# Designing a minibinder against an Alistipes FabA-like domain protein

The target is a FabA-like domain protein from Alistipes.

Target sequence: MQKLFSDIDNYLSAEDRLAFRVRLDAAHPVYAGHFPGNPVLPGVCTLQIVRECLERGTGRRHRFTAIRECKFLGMIVPQADTLLDIDIRLADDGTAAKKVTCVVTNNEKTVLKLKATATPEP

Starting binder sequence: MKELEEYKKRILKLYEEFKDDEEFRSLGELLLDLAESMMKNGADEEDLKDFREAMEYFLKAYEEVKRRNQ

Co-folded model of the target and the binder:
């Protein structure tokens, strides 16, 4: 299955914060059935991109072992120039897991809010 | 919550068929994580609506992966 993005830029990397700018792949085949002629990025796909960003920023794959909040707050239309800004805040959970707070914006509008516990996979 | 249990069973069945596809596996994992959290913490009608939309896309993704592997 094709990746949902054509480019990803990690422009801030600190122990407690990661930030990314992501360019969507507007040609992704999943959009064919989601309003022919009027494609919309599904909210779960935004969450999939967030998980990819977390992996790239930390160097480890993670599962969301607890999702305390996940709000899909806005419609994203994938076009050739569509960018998402992904801001991830990390805090220790007292184990190998991390408390994750993430906000995704498109054109300065919030489209996703996430509060979760992310646990690294082996 | 019977609805979420049925979705979880369905995701597991379809997820296993193409788990070697990294992007499809990732989508299936997210849906399982969401379903598990909603079953544990409860879900309002907006949460369920969002999950049903996510399931629709998961099923479309399954058909895409299936087509590519024919």
């Amino acid at each position: 299955m094709q990746k949902l993005f054509s480019d990803i830029d990690n422009y801030l990397s600190a122990e407690d914060r990661l930030a990314f700018r992501v360019r969507l792949d507007a040609a992704h085949p999943v959009y064919a059935g989601h309003f022919p002629g009027n494609p919309v990025l599904p909210g779960v796909c935004t969450l999939q991109i967030v998980r990819e960003c977390l992996e790239r920023g930390t160097g480890r794959r993670h599962r969301f072992t607890a999702i305390r909040e996940c709000k899909f707050l806005g419609m994203i239309v994938p076009q050739a120039d569509t960018l998402l800004d992904i801001d991830i805040r990390l805090a220790d959970d007292g184990t190998a897991a991390k408390k994750v707070t993430c906000v995704v914006t498109n054109n300065e509008k919030t489209v996703l809010k996430l509060k979760a516990t992310a646990t690294p996979e082996p | 919550m019977k609805e979420l249990e049925e979705y979880k069973k369905r995701i597991l069945k379809l997820y296993e068929e193409f788990k070697d596809d990294e992007e499809f596996r990732s989508l299936g994992e997210l849906l399982l994580d969401l379903a598990e959290s909603m079953m544990k913490n409860g879900a309002d009608e907006e949460d369920l609506k969002d999950f049903r939309e996510a399931m629709e896309y998961f099923l479309k993704a399954y058909e895409e992966v299936k087509r590519r592997n024919q």

All structures and binding outcomes here are computational predictions rather than experimental measurements.

## L to K at position 27, Y to H at position 57

Problem: What happens when binder helices 2 and 3 each receive a more polar residue?

Solution: The modelled interaction gets much weaker, with no reliable binding arrangement. Binder L27 originally rests against target V44, and binder Y57 against target V30 and P42. These nonpolar partners probably cannot compensate for burying polar groups.

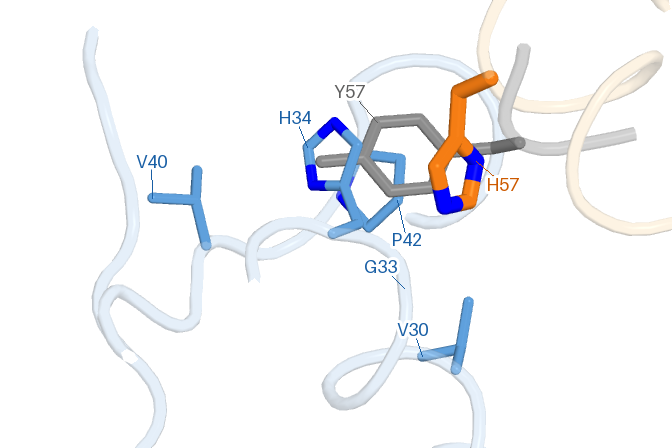
Y to H at position 57 near target V30 and P42, with the old side chain gray, the new one orange and target residues blue. The close-ups each come from a single predicted structure, whose polar contacts are dashed; the text goes by what most predictions agree on, which may be fewer bonds.

## D to E at position 21, A to E at position 54

Problem: How does the starting design respond to glutamates in a loop and in helix 3?

Solution: It becomes a poorer predicted binder. Binder E54 trades alanine's packing against target V44 for contacts with target G43 and F72, and hydrogen-bonds to the target backbone at G43 and V44. However, binder position 21 releases target M1, and binder E23 loses its hydrogen bonds to target Q48.

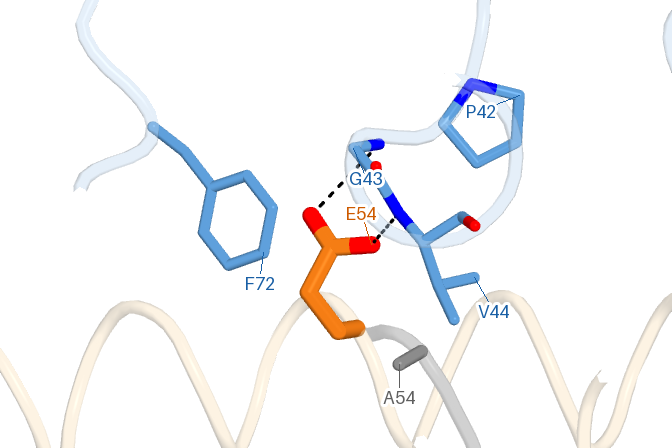
A to E at position 54, beside target G43, V44 and F72.

## E to H at position 29, L to R at position 30

Problem: What does a more positive middle of helix 2 do?

Solution: Predicted binding weakens sharply, and the binder cannot be placed confidently. Binder E29 originally pairs with target R51, while binder L30 nestles among target L47, Q48, R51 and F64. Arginine there would probably bury one positive charge beside another.

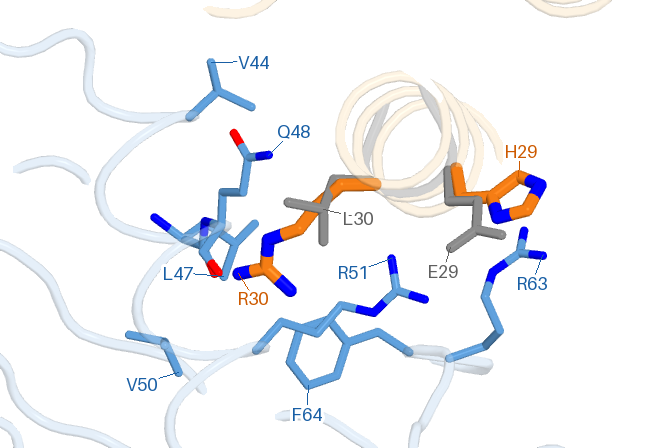
E to H at position 29 and L to R at position 30, overlaid on the earlier pose near target L47, R51 and F64.

## D to E at position 33, L to Q at position 34

Problem: How do a longer acid and an amide fare further along helix 2?

Solution: This is a far poorer predicted binder, lacking a dependable pose. Binder D33 normally bonds to target R63 and the target F64 backbone, and binder L34 covers target L47, I67 and C70. Either altered reach or added polarity could spoil that fit.

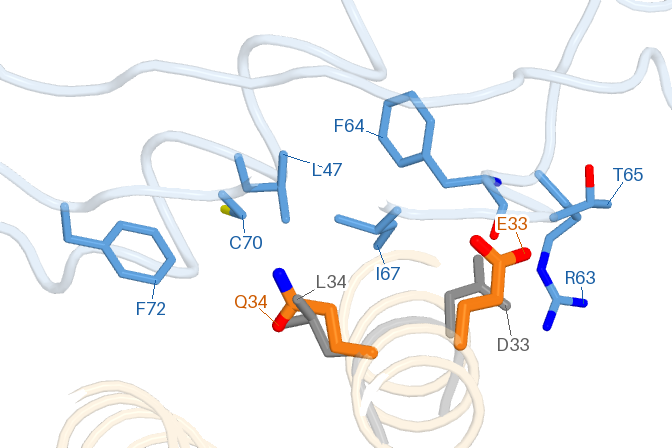
D to E at position 33 and L to Q at position 34, overlaid on the earlier pose near target R63, I67 and C70.

## D to E at position 21, S to G at position 26

Problem: What if the loop glutamate accompanies a glycine in helix 2?

Solution: The modelled interaction gets much weaker. Binder position 21 again releases target M1, position 26 stops touching target Q48, and binder E23 loses its salt bridge to target K3. Glycine may also destabilize the helix.

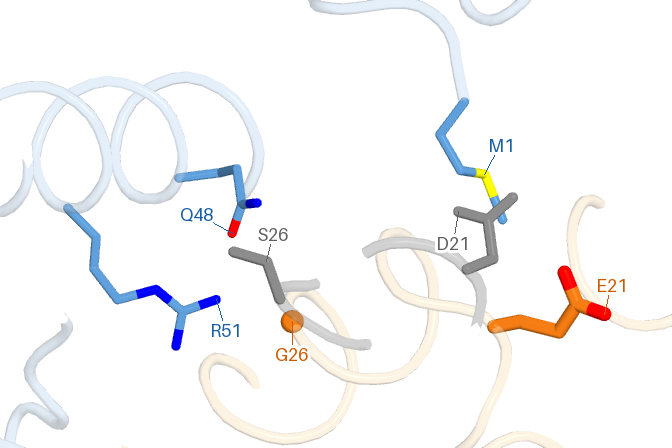
D to E at position 21 and S to G at position 26, with target M1, Q48 and R51.

## N to R at position 41, Y to F at position 57

Problem: What follows from adding arginine to helix 2 and removing a hydroxyl from helix 3?

Solution: The modelled interaction gets stronger, and both mutations are carried forward. Where asparagine only grazes target I67, binder R41 hydrogen-bonds to its backbone and lies against target R68. Binder F57 keeps target V30 and P42 and adds target C45. Longer reach and a more hydrophobic ring may each help.

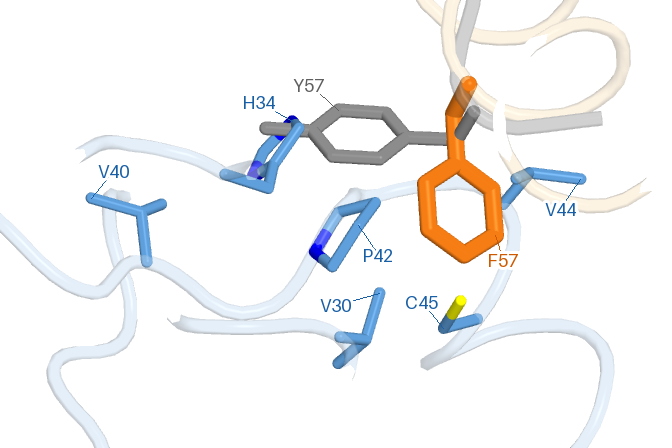
Y to F at position 57, among target V30, P42 and C45.

## S to L at position 26, D to I at position 50

Problem: How do branched hydrophobic residues in helices 2 and 3 affect the best design so far?

Solution: They give a poorer predicted binder. Binder L26 reaches target R61 but loses serine's hydrogen bond to target Q48, and binder E29 loses its salt bridges to target R51 and R61. Binder position 50 touches target F72 either way, so the lost polar bonds may matter more.

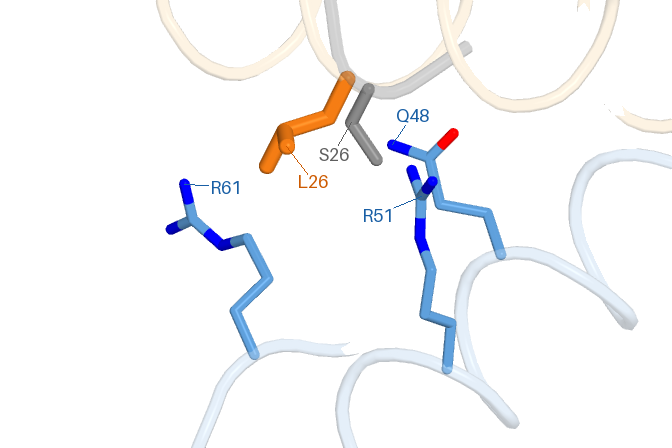
S to L at position 26, near target Q48, R51 and R61.

## D to F at position 33, D to F at position 50

Problem: Can aromatic rings replace aspartates in helices 2 and 3?

Solution: Predicted binding is far weaker, with no trustworthy placement. Binder D50 already touches target F72, and phenylalanine cannot reproduce binder D33's bonds to target R63 and F64, a plausible cause.

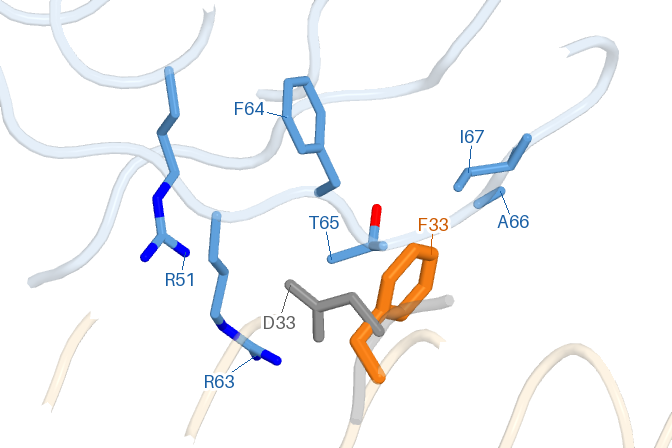
D to F at position 33, near target R63 and F64.

## L to F at position 31, D to S at position 47

Problem: What do a larger residue in helix 2 and a smaller one in helix 3 bring?

Solution: A much poorer predicted binder results. Binder F31 makes fuller contact with target V44, but binder S47 exchanges a salt bridge to target K71 for a hydrogen bond to the target F72 backbone. Distant bonds to target M1 and K3 also vanish, suggesting that the binder shifts.

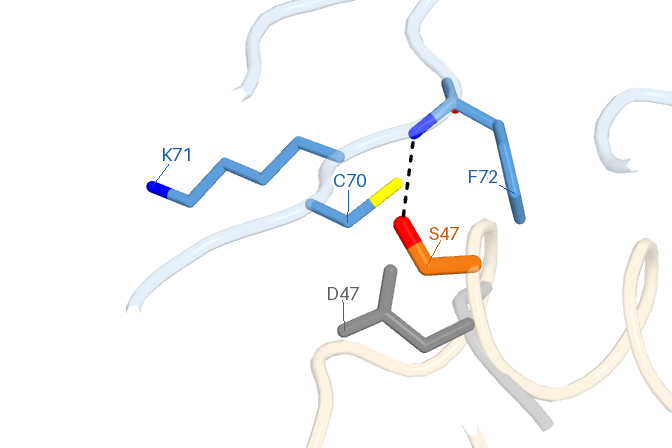
D to S at position 47 near target K71 and F72, with the old binder overlaid on the new pose.

## E to Q at position 29, V to W at position 65

Problem: What happens when helix 2 loses a charge and helix 3 gains bulk?

Solution: The modelled interaction weakens. Binder Q29 still touches target R63 but cannot form salt bridges with target R51 and R61. Binder W65, despite its size, loses valine's contact with target M1.

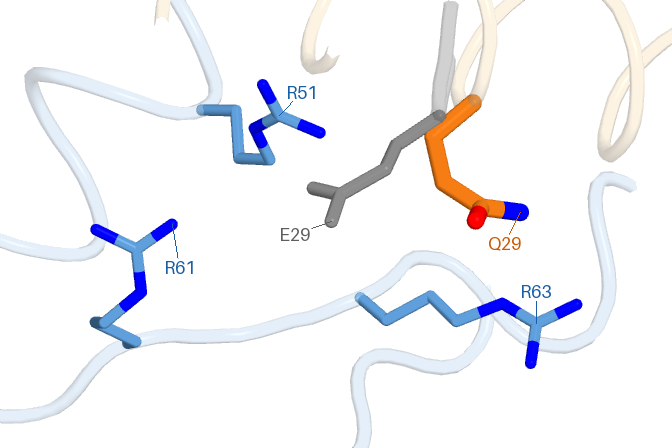
E to Q at position 29, among target R51, R61 and R63.

## L to V at position 31, R to Y at position 41

Problem: How does helix 2 accommodate valine and tyrosine?

Solution: Predicted binding is essentially unchanged, and neither mutation is kept. Binder position 31 still only brushes target V44. Binder Y41 loses the hydrogen bond to target I67 but lies against target A66 and R68, perhaps an even trade.

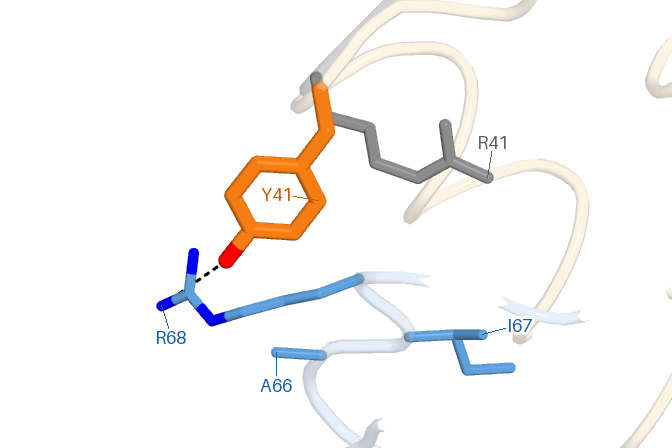
R to Y at position 41, beside target A66, I67 and R68.

## E to L at position 23, A to Y at position 61

Problem: What do leucine early in helix 2 and tyrosine in helix 3 do?

Solution: They make a better predicted binder, now the best design so far. Binder L23 gives up bonds to target K3 and Q48, keeps target M1 and gains target L4. Binder position 61 switches from target M1 to target V30. Added nonpolar contact probably helps, though neither mutation is tested alone.

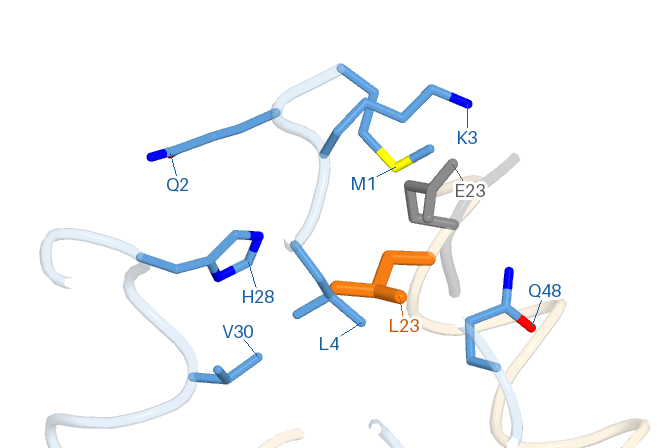
E to L at position 23, near target M1, K3 and L4.

## K to R at position 49, A to Q at position 54

Problem: Do two longer side chains in helix 3 matter?

Solution: The modelled interaction holds steady, and neither mutation is retained. Binder position 49 has no lasting target contact either way. Binder Q54 adds hydrogen bonds to the target backbone at G43 and V44, possibly just repaying the cost of removing its amide from water.

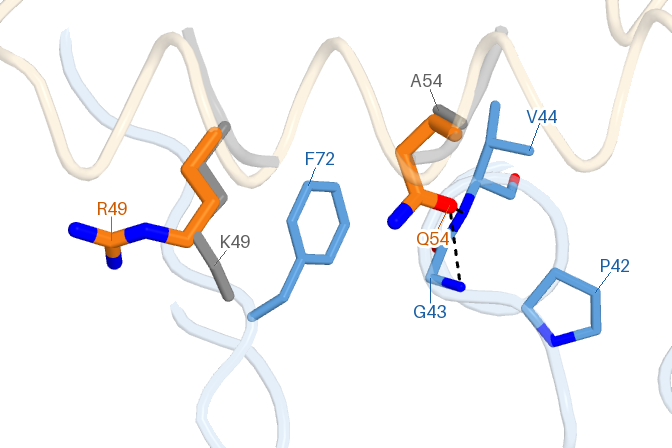
K to R at position 49 and A to Q at position 54, with target G43, V44 and F72.

## E to R at position 29, K to F at position 60

Problem: What if a charge reversal in helix 2 accompanies a new ring in helix 3?

Solution: Predicted binding gets weaker. Binder R29 loses the salt bridges to target R51 and R61 and sits near target R63, where repulsion is likely. Binder F60 makes fuller contact with target G33 than lysine does, apparently without compensating.

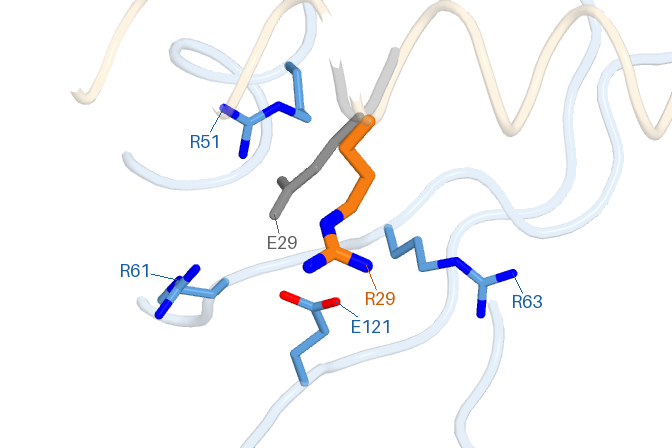
E to R at position 29, among target R51, R61, R63 and E121.

## L to E at position 23, E to Q at position 29

Problem: What comes of restoring one helix 2 glutamate while neutralizing another?

Solution: The design is a poorer predicted binder. Binder E23 loses target L4 without recovering its salt bridge to target K3, and binder Q29 forfeits both arginine salt bridges. Either loss could contribute.

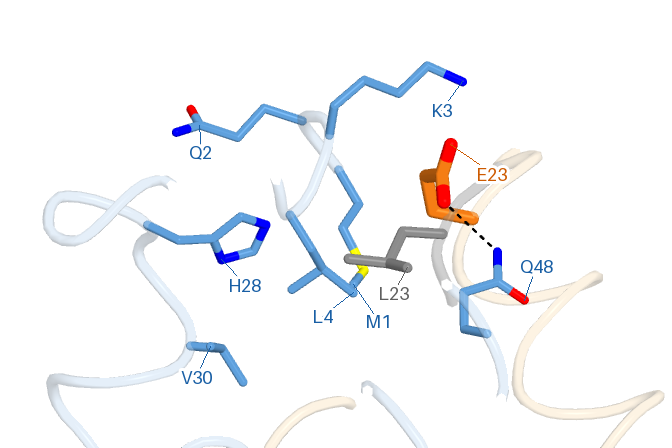
L to E at position 23, near target M1, K3 and L4.

## L to F at position 30, Y to M at position 61

Problem: How does adding a ring to helix 2 and removing one from helix 3 turn out?

Solution: The modelled interaction gets weaker. Binder F30 gains target I67 but loses target Q48, R51 and F64, suggesting that the ring fits less well than leucine. Binder M61 loses tyrosine's contact with target V30.

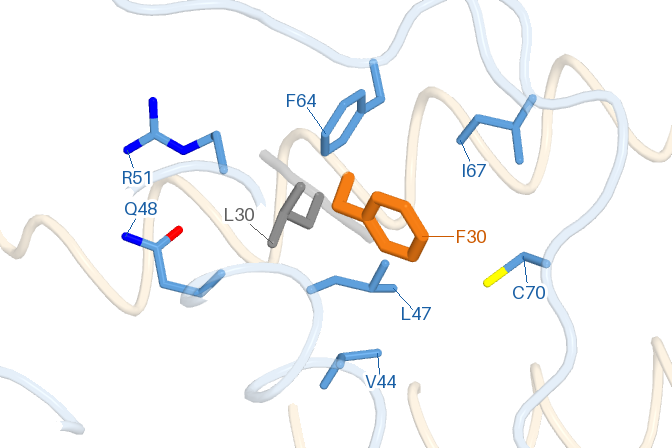
L to F at position 30, among target V44, L47, F64 and I67.

## L to K at position 23, S to L at position 37

Problem: Can helix 2 take lysine near its start and leucine near its end?

Solution: This is a much poorer predicted binder, whose placement is uncertain. Lysine puts a charge where binder L23 meets nonpolar target M1 and L4. Leucine lacks the hydroxyl that links binder S37 to the target I67 backbone. Both changes may hurt.

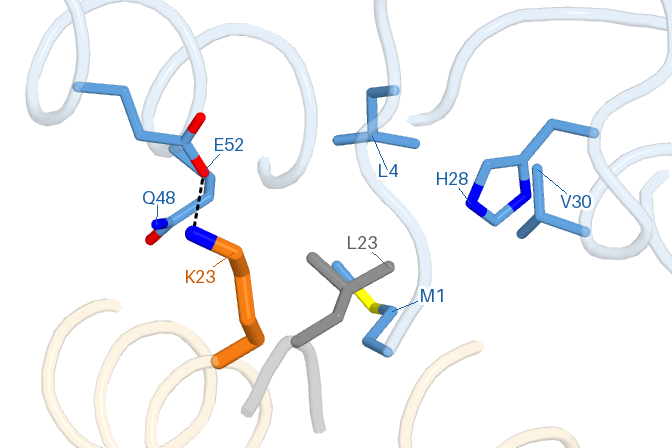
L to K at position 23, near target M1 and L4.

## The overall best design

The best design carries N to R at position 41, Y to F at position 57, E to L at position 23 and A to Y at position 61. It is a far better predicted binder than the start, with a confidently modelled interface.

Final sequence: MKELEEYKKRILKLYEEFKDDELFRSLGELLLDLAESMMKRGADEEDLKDFREAMEFFLKYYEEVKRRNQ

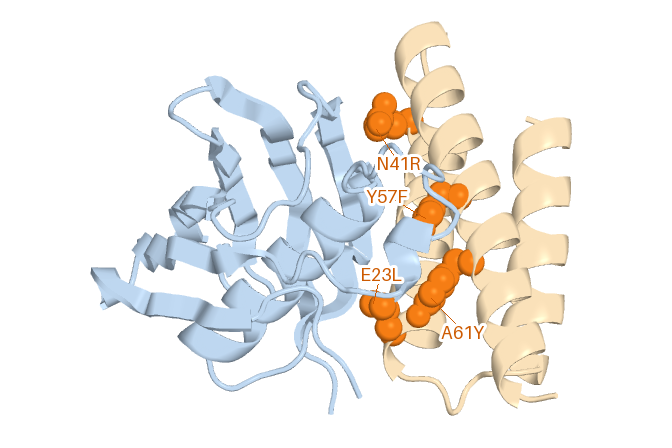
The final complex, with the target pale blue, the binder pale orange and mutated side chains as orange spheres.

## What this target wants from a binder

Because mutations come in pairs, preferences at single positions are inferences. The predictions favor a hydrophobic core, with binder leucines 27, 30 and 34 covering the surface around target V44 and L47. They also favor leucine at binder position 23 beside target M1 and L4, and aromatic binder residues F57 and Y61 beside target V30.

Around this core, they favor acids at binder positions 29 and 33 facing target R51, R61 and R63, and at position 47 facing target K71. Small polar serines appear to suit binder positions 26 and 37, while position 41 accepts arginine or tyrosine against target R68.

The predictions argue against polar groups or extra bulk at the core leucines, charge at binder position 23, and removing the acids that face the target's arginines. Extra hydrogen bonds from binder position 54 bring no evident predicted gain, so alanine appears sufficient there.